Interviewer: The target is Required for excision 1-B domain-containing protein from Leptobrachium leishanense.

Target sequence: MPCDVHVDNDFRQLIQRFYELQTERVEAYRLFDEGHHAYLKSGPHYDFIQYRQLVHEITKAFNGINKELIQMKDRLREVYDRSDLSEHLEKMQEMEKEKLELTARLQIAKQNSQDHPNQEDYKEEVQILKHK

Starting nanobody, numbered sequentially along the chain: QVQLQESGGGLVQPGGSLRLSCSASGSISIIDVMGWYRQALGKQRELVANIFIFGITNYIDSVKGRFTISRDNAKNMVYLQMNSLKPEDTAVYFCNAFAELADGDGDADDYWGQGTQVTVSS

Folding the sequences together gives this model.
């Protein structure tokens, strides 16, 4: 009985922490987008110094989130016997990896479009990446 | 302690090609940006190209279309493929990394290789 109550509270705290991490992830993407927008405004002489500091902070944030998610995945499987949830978390991590890759591709496409305003291929690529 | 080791420099005729490589080793947590700078005799060091951990690349105008930067994040390697080389590309090429040390205070800083000579001459 006491063990069951303690396990339920720990599980709820894990689920709450998971949602907190998703909120942190959303905020990190917002800051990344805002910082990239500011970086584009500094063109054609782009402010690499400021942008690379942003990239560093964003990378640290995502690495921290991923580290905690790995620990949650292991606890879900090993402590709570919830391999079904652990597998869903793995799929989510793969989807988030793809999202980050697409975000980086969109940023590259936006810079190319700004640097080559007469080339419609770059503008088309930006629109394609936005809809993904 | 971050150590950058360049290779692939040399003497080449105009129109030729070279591929520079650089490995980063040491107590590294994150390498946010890797890149190449060059310094010609009597001139200040200038950016040639860089590549961010997420794949964003930047090139100075004089090398666009001729040089290609790439990186292997798993091996902490950066490469510069230099095609259609011109005499004005003659310089010492330095590998650069903007990185956080594993035991650092969470800040990133610049680290530099010792440089490799590229000479384009007939």
């Amino acid at each position: 009985m006491p063990c069951d109550v303690h396990v339920d509270n720990d599980f709820r705290q894990l689920i709450q922490r998971f949602y907190e991490l998703q909120t942190e992830r959303v905020e990190a993407y917002r800051l990344f987008d805002e910082g990239h927008h500011a970086y584009l405004k500094s063109g054609p002489h782009y402010d690499f110094i400021q942008y690379r500091q942003l990239v560093h902070e964003i990378t640290k944030a995502f690495n921290g989130i991923n580290k905690e998610l790995i620990q949650m995945k292991d606890r879900l499987r090993e402590v709570y016997d919830r391999s079904d949830l652990s597998e869903h978390l793995e799929k989510m991590q793969e989807m988030e990896k793809e999202k980050l890759e697409l975000t980086a591709r969109l940023q590259i496409a936006k810079q190319n479009s700004q640097d080559h305003p007469n080339q419609e291929d770059y503008k088309e690529e930006v629109q394609i990446l936005k809809h993904k | 302690q971050v150590q950058l080791q360049e290779s692939g420099g040399g003497l080449v005729q105009p129109g030729g090609s070279l591929r520079l490589s650089c490995s980063a080793s040491g107590s590294i947590s994150i390498i946010d940006v890797m890149g190449w700078y060059r310094q010609a005799l009597g001139k200040q060091r200038e950016l040639v190209a860089n590549i961010f951990i997420f794949g964003i690349t930047n090139y100075i105008d004089s090398v666009k279309g001729r040089f290609t930067i790439s990186r292997d994040n798993a091996k902490n390697m950066v490469y510069l493929q230099m095609n259609s080389l011109k005499p004005e590309d003659t310089a010492v090429y330095f590998c650069n990394a903007f990185a956080e040390l594993a035991d650092g205070d969470g800040d990133a800083d610049d680290y530099w290789g010792q440089g490799t000579q590229v000479t384009v001459s007939s």

Designer: The structures and outcomes here are all computed rather than measured, so every effect on binding is a prediction.

Interviewer: The first trial is Asp32→Glu in the binder's CDR1. What does the aspartate do, and how does glutamate compare?

Designer: Asp32 lies against the target's His56 and hydrogen-bonds to it. The replacement is disfavored by the calculation, and the variant has no reliable placement on the target. Glutamate keeps the charge but is one carbon longer, so it may overshoot the histidine.

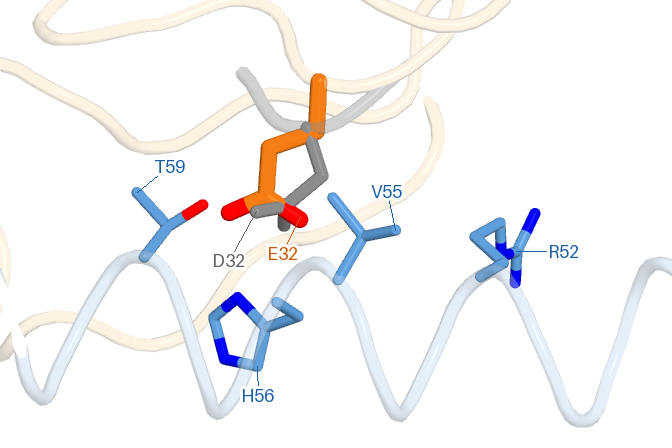
Asp32→Glu beside target Arg52, Val55, His56 and Thr59, with the old side chain in gray, the new one in orange and the target's residues in blue. Throughout, dashed lines are the polar contacts of just the one model drawn; the text goes by what most predictions agree on, which may be fewer bonds.

Interviewer: What about Phe52→Arg in CDR2?

Designer: The binder's Phe52 rests on Tyr51, Arg52 and Val55 of a target helix. With arginine, predicted affinity decreases, and the binding arrangement becomes uncertain. The likely problem is trading a flat, nonpolar ring for a positive charge next to the target's own arginine.

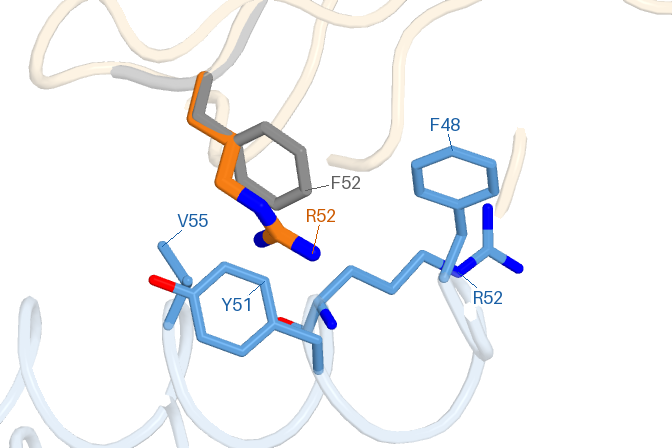
Phe52→Arg, with the variant laid onto the earlier design's pose, near target Phe48, Tyr51, Arg52 and Val55.

Interviewer: How does Phe98→Val in CDR3 fare?

Designer: Phe98 also leans on the target's Arg52. The valine variant scores far below the parent sequence, with no trustworthy model of the complex. An aromatic face can pair well with arginine's flat, charged end, while valine is probably too short to reach it.

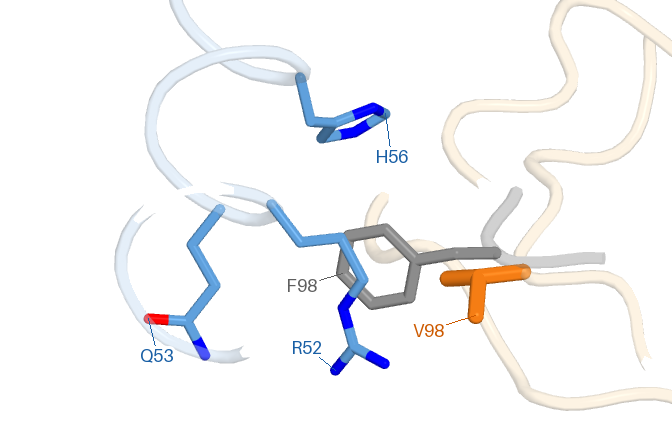
Phe98→Val near target Arg52, Gln53 and His56.

Interviewer: And Phe98→Gln, at that same contact with the target's Arg52?

Designer: It is expected to reduce affinity sharply, again leaving the complex unresolved. Glutamine offers more reach and polarity than valine but no ring, so together they suggest that the broad aromatic surface matters.

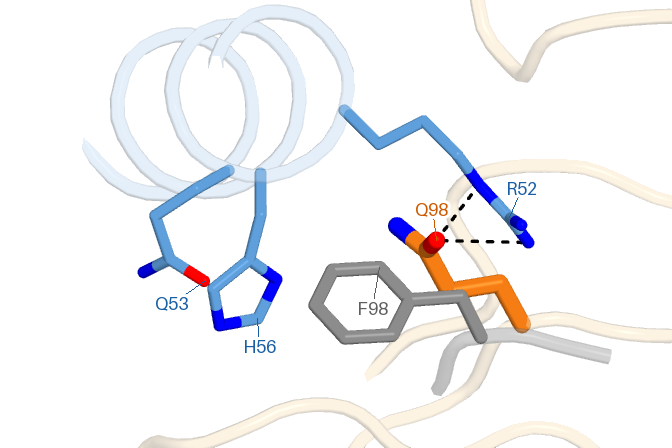
Phe98→Gln near target Arg52, Gln53 and His56.

Interviewer: Back in CDR2, what happens with Phe54→Ser?

Designer: Phe54 sits in a hydrophobic patch formed by the target's Phe32, Val55, Leu100 and Ala104. Predicted affinity increases, so Ser54 enters the parent sequence. Serine only grazes target Ala104, Gln107 and Ile108, while the binder's Glu100 gains a hydrogen bond to target His56. The local contacts don't explain the gain; perhaps a small adjustment across the interface outweighs the lost packing.

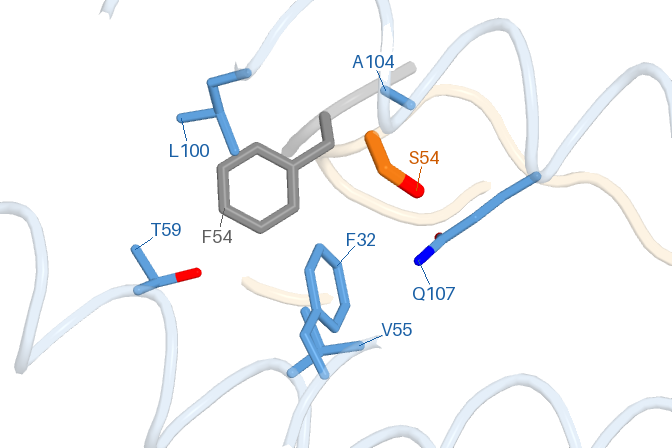
Phe54→Ser among target Phe32, Val55, Thr59, Leu100, Ala104 and Gln107.

Interviewer: What does Thr57→Phe do in that loop?

Designer: Thr57 hydrogen-bonds through its backbone to the target's Gln111. The variant is less likely to bind, by the model. That bond survives and the ring finds no new partner, so the contacts leave the decline unexplained. A hydrophobic side chain left exposed may be the cost.

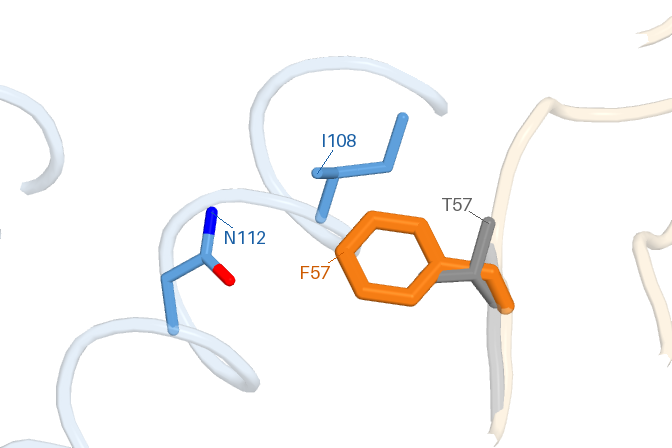
Thr57→Phe near target Ile108 and Asn112.

Interviewer: How about Asp110→Gly in CDR3?

Designer: Asp110 forms a salt bridge with the target's Arg52. The calculation strongly disfavors glycine and yields no dependable binding position. Removing the carboxylate presumably deprives the arginine of its opposite charge, and glycine may also loosen the loop.

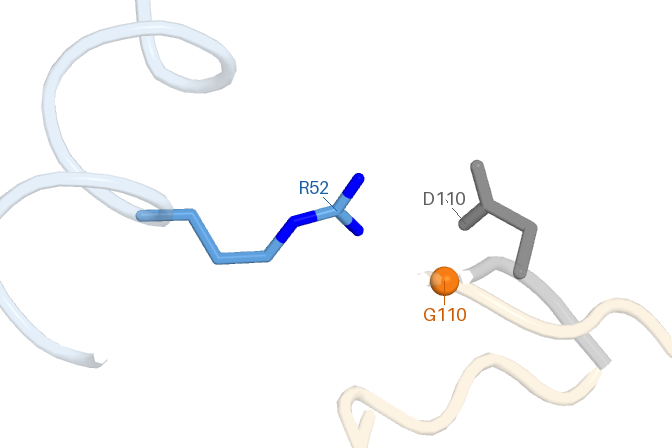
Asp110→Gly beside target Arg52.

Interviewer: Nearby in the binder is Ala108→Phe. What follows from that?

Designer: Ala108 sits against the target's His56. Predicted affinity decreases steeply, and the model cannot place the binder with any certainty. Several binder residues already surround this histidine, so there is probably room for a methyl group but not a ring.

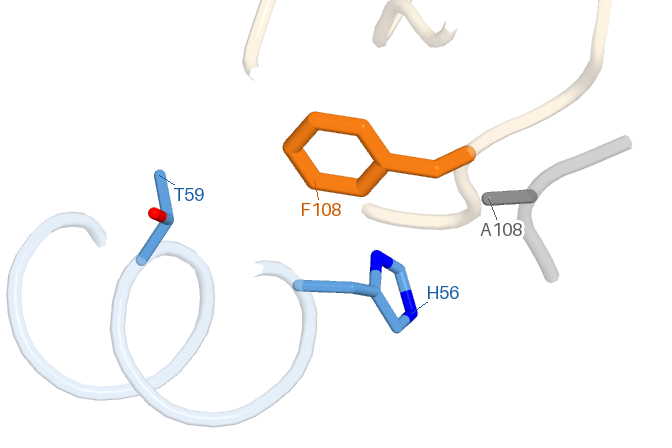
Ala108→Phe near target His56 and Thr59.

Interviewer: And Gly106→Ala, also in CDR3?

Designer: The backbone of Gly106 hydrogen-bonds to the target's His56 and Lys60. Alanine makes the design much less likely to bind, by the model, and no convincing complex emerges. Glycine allows backbone angles and close approaches that other residues resist, so even a methyl group could disturb those bonds.

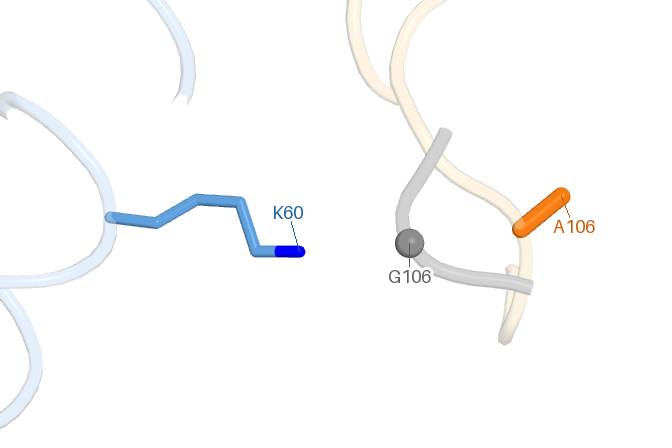
Gly106→Ala beside target Lys60.

Interviewer: What is the result of Phe52→Met in the binder?

Designer: In the current parent sequence, Phe52 touches the target's Phe48 as well as Tyr51, Arg52 and Val55. Methionine scores well below it, a large drop, and its placement is unreliable. With both arginine and methionine disfavored, charge cannot be the whole explanation. The site seems to need a rigid ring, beyond simple hydrophobicity.

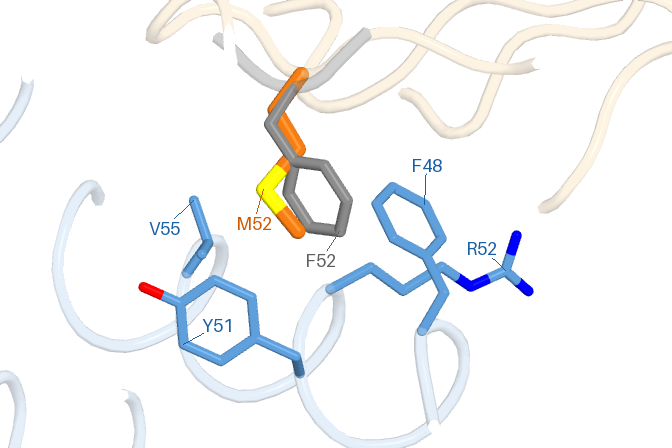
Phe52→Met among target Phe48, Tyr51, Arg52 and Val55.

Interviewer: How does the model respond to Asn58→Phe in CDR2?

Designer: Asn58 makes a hydrogen bond with the target's Tyr39. The replacement is expected to reduce affinity greatly, and how the variant would sit is unclear. Phenylalanine's side chain cannot form that bond, and its bulk may crowd the site.

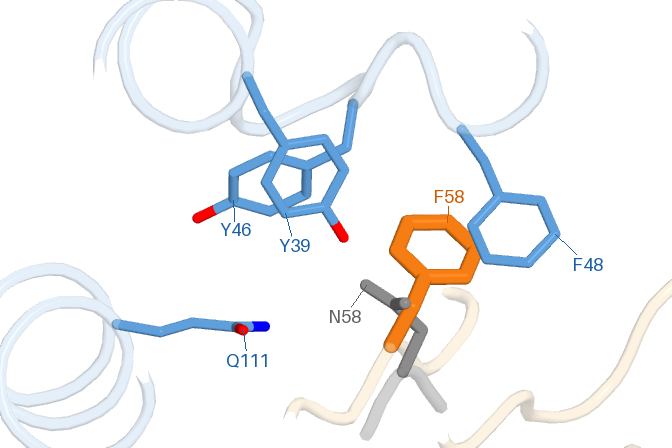
Asn58→Phe near target Tyr39, Tyr46, Phe48 and Gln111.

Interviewer: What about Gly55→Glu in the same loop?

Designer: Gly55 just brushes the target's Ile108. Glutamate is heavily disfavored by the calculation, which finds no credible fit. So light a contact hardly accounts for that. The loop may need glycine to turn, or a carboxylate may sit poorly beside the nonpolar isoleucine.

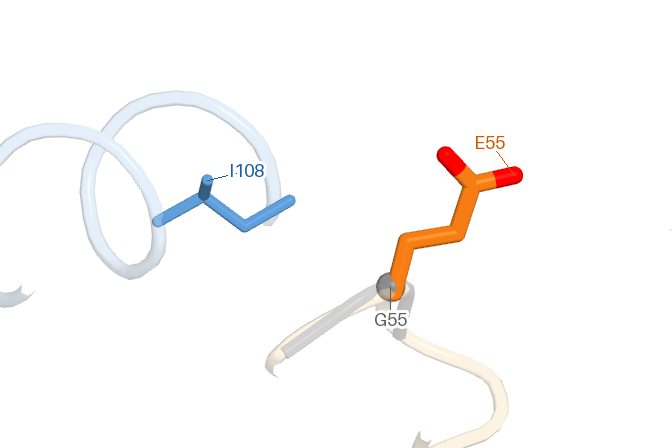
Gly55→Glu beside target Ile108.

Interviewer: How does Thr57→Lys compare with the parent sequence?

Designer: The binder's Thr57 still contributes its backbone hydrogen bond to target Gln111. Lysine is favored by the calculation and is carried forward alongside Ser54. The backbone bond remains, the side chain gains no contact, and the binder's Ile56 stops touching target Gln107, so the contacts offer no clear reason. Given the phenylalanine result, this position may face solvent and suit a flexible, charged side chain.

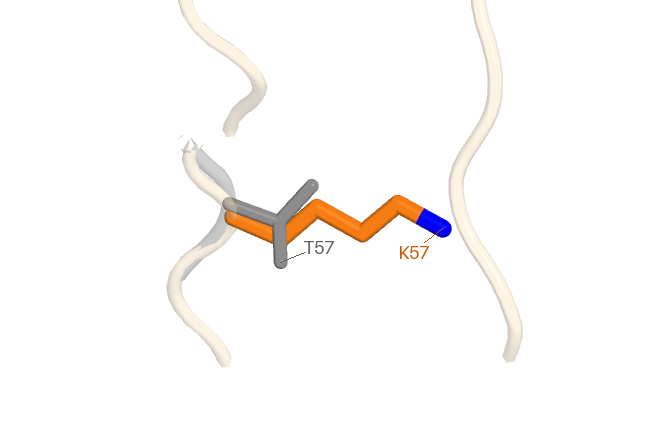
Thr57→Lys, with no target residue close enough to be drawn.

Interviewer: Next door in the binder, what comes of Ile56→Lys?

Designer: Ile56 nestles against the target's Tyr39 and Tyr51. Predicted affinity decreases by a large margin. Yet lysine keeps touching both tyrosines and hydrogen-bonds to target His36, Gln111 and the backbone of Gln107. The binder's Asn58 also gains a bond to Gln111, while its Phe52 loses contact with target Phe48. The new bonds probably fail to repay the cost of partly burying a charge and disturbing nearby packing. More hydrogen bonds need not mean a better design.

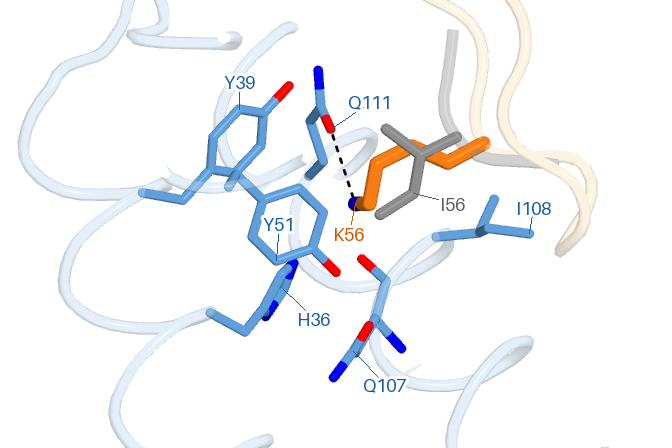
Ile56→Lys among target His36, Tyr39, Tyr51, Gln107, Ile108 and Gln111.

Interviewer: What happens with Asp110→Trp in CDR3?

Designer: This replaces the acid paired with the target's Arg52. The variant scores far below the parent sequence and has no well-defined position on the target. Tryptophan can stack against arginine in principle, but both a large and a tiny neutral residue are disfavored here, which points to the negative charge as the requirement.

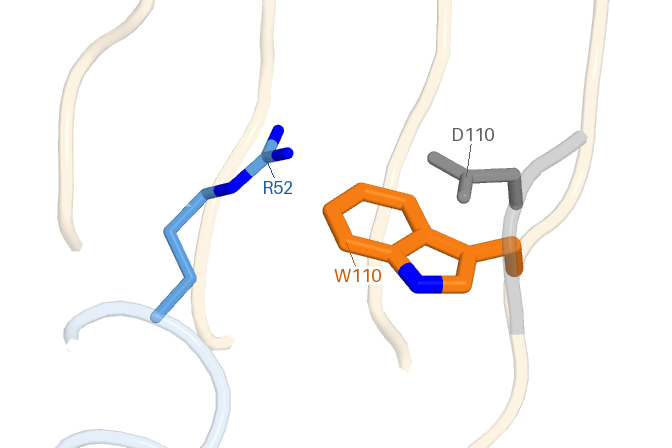
Asp110→Trp beside target Arg52.

Interviewer: And Ser54→Tyr in CDR2?

Designer: Ser54 is now only in glancing contact with the target's Ala104 and Ile108. Tyrosine is expected to enhance affinity, and it takes serine's place in the parent sequence. Its ring meets target Phe32, Val55 and Leu100, and it hydrogen-bonds to Thr59. Elsewhere, the binder's Ile30 gains contact with target His56, and its Ile56 with Gln107 and Ile108. Since phenylalanine scores below serine, a ring alone seems insufficient. Tyrosine probably benefits from filling the patch while anchoring its hydroxyl.

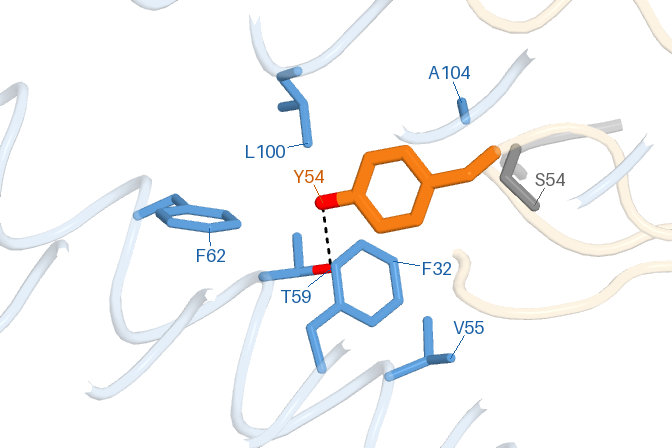
Ser54→Tyr among target Phe32, Val55, Thr59, Phe62, Leu100 and Ala104.

Interviewer: What does Ile30→Leu do in CDR1?

Designer: Ile30 lies along the target's His56, Thr59 and Lys60. Predicted affinity is essentially unchanged, and the parent sequence keeps isoleucine. Leucine retains only the Thr59 contact, which suggests that the others contribute little and that either shape is tolerated.

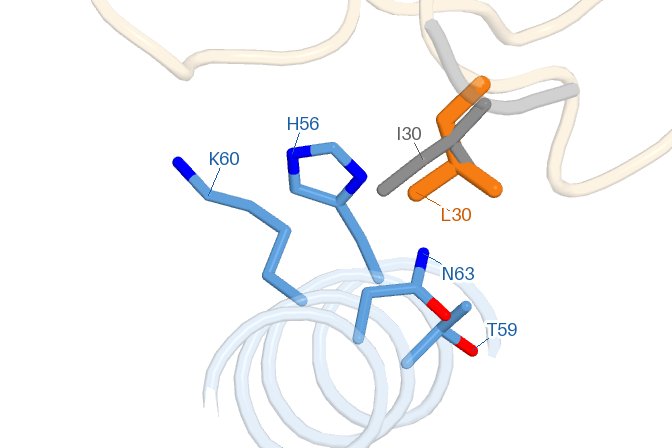
Ile30→Leu near target His56, Thr59, Lys60 and Asn63.

Interviewer: Which design comes out best overall?

Designer: The one carrying Phe54→Tyr, reached by way of serine, and Thr57→Lys. It scores far above the starting nanobody, and its interface is predicted with confidence.

Final sequence: QVQLQESGGGLVQPGGSLRLSCSASGSISIIDVMGWYRQALGKQRELVANIFIYGIKNYIDSVKGRFTISRDNAKNMVYLQMNSLKPEDTAVYFCNAFAELADGDGDADDYWGQGTQVTVSS

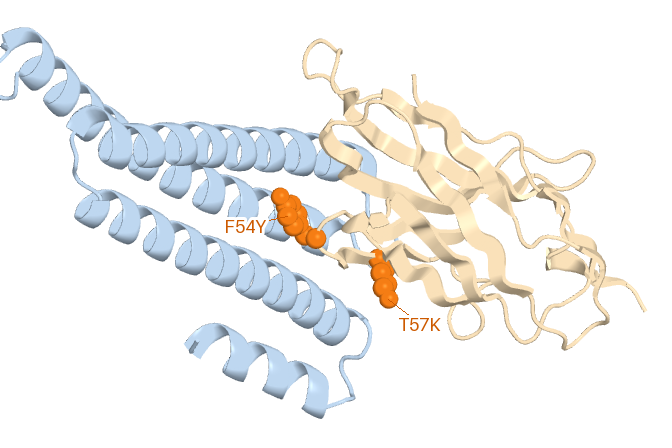
The whole final complex, with the target in pale blue, the binder in pale orange and the side chains that differ from the start as orange spheres.

Interviewer: What does this target want from a binder?

Designer: The predictions center on the target's Arg52 and His56. Around Arg52, they favor aromatic rings at binder positions 52 and 98 and an acid at 110. Around His56, they favor a short acid at binder position 32, a small side chain at 108 and glycine at 106, whose backbone also reaches target Lys60. The binder's Glu100 bonds to His56 and its framework Leu47 touches target Phe48, though neither is varied here.

In CDR2, the predictions favor Tyr54, combining hydrophobic packing with a bond to target Thr59, followed by Gly55, a nonpolar Ile56 and Asn58 bonded to target Tyr39. Binder position 57 makes contact through its backbone and does best with lysine among the residues tried, while position 30 accepts isoleucine or leucine.

They disfavor losing the rings or the salt bridge around target Arg52, lengthening the binder's Asp32, and adding bulk at its positions 55, 58, 106 or 108. A ring at binder position 57 is also best avoided, as is lysine at 56, even though it brings new hydrogen bonds in the model.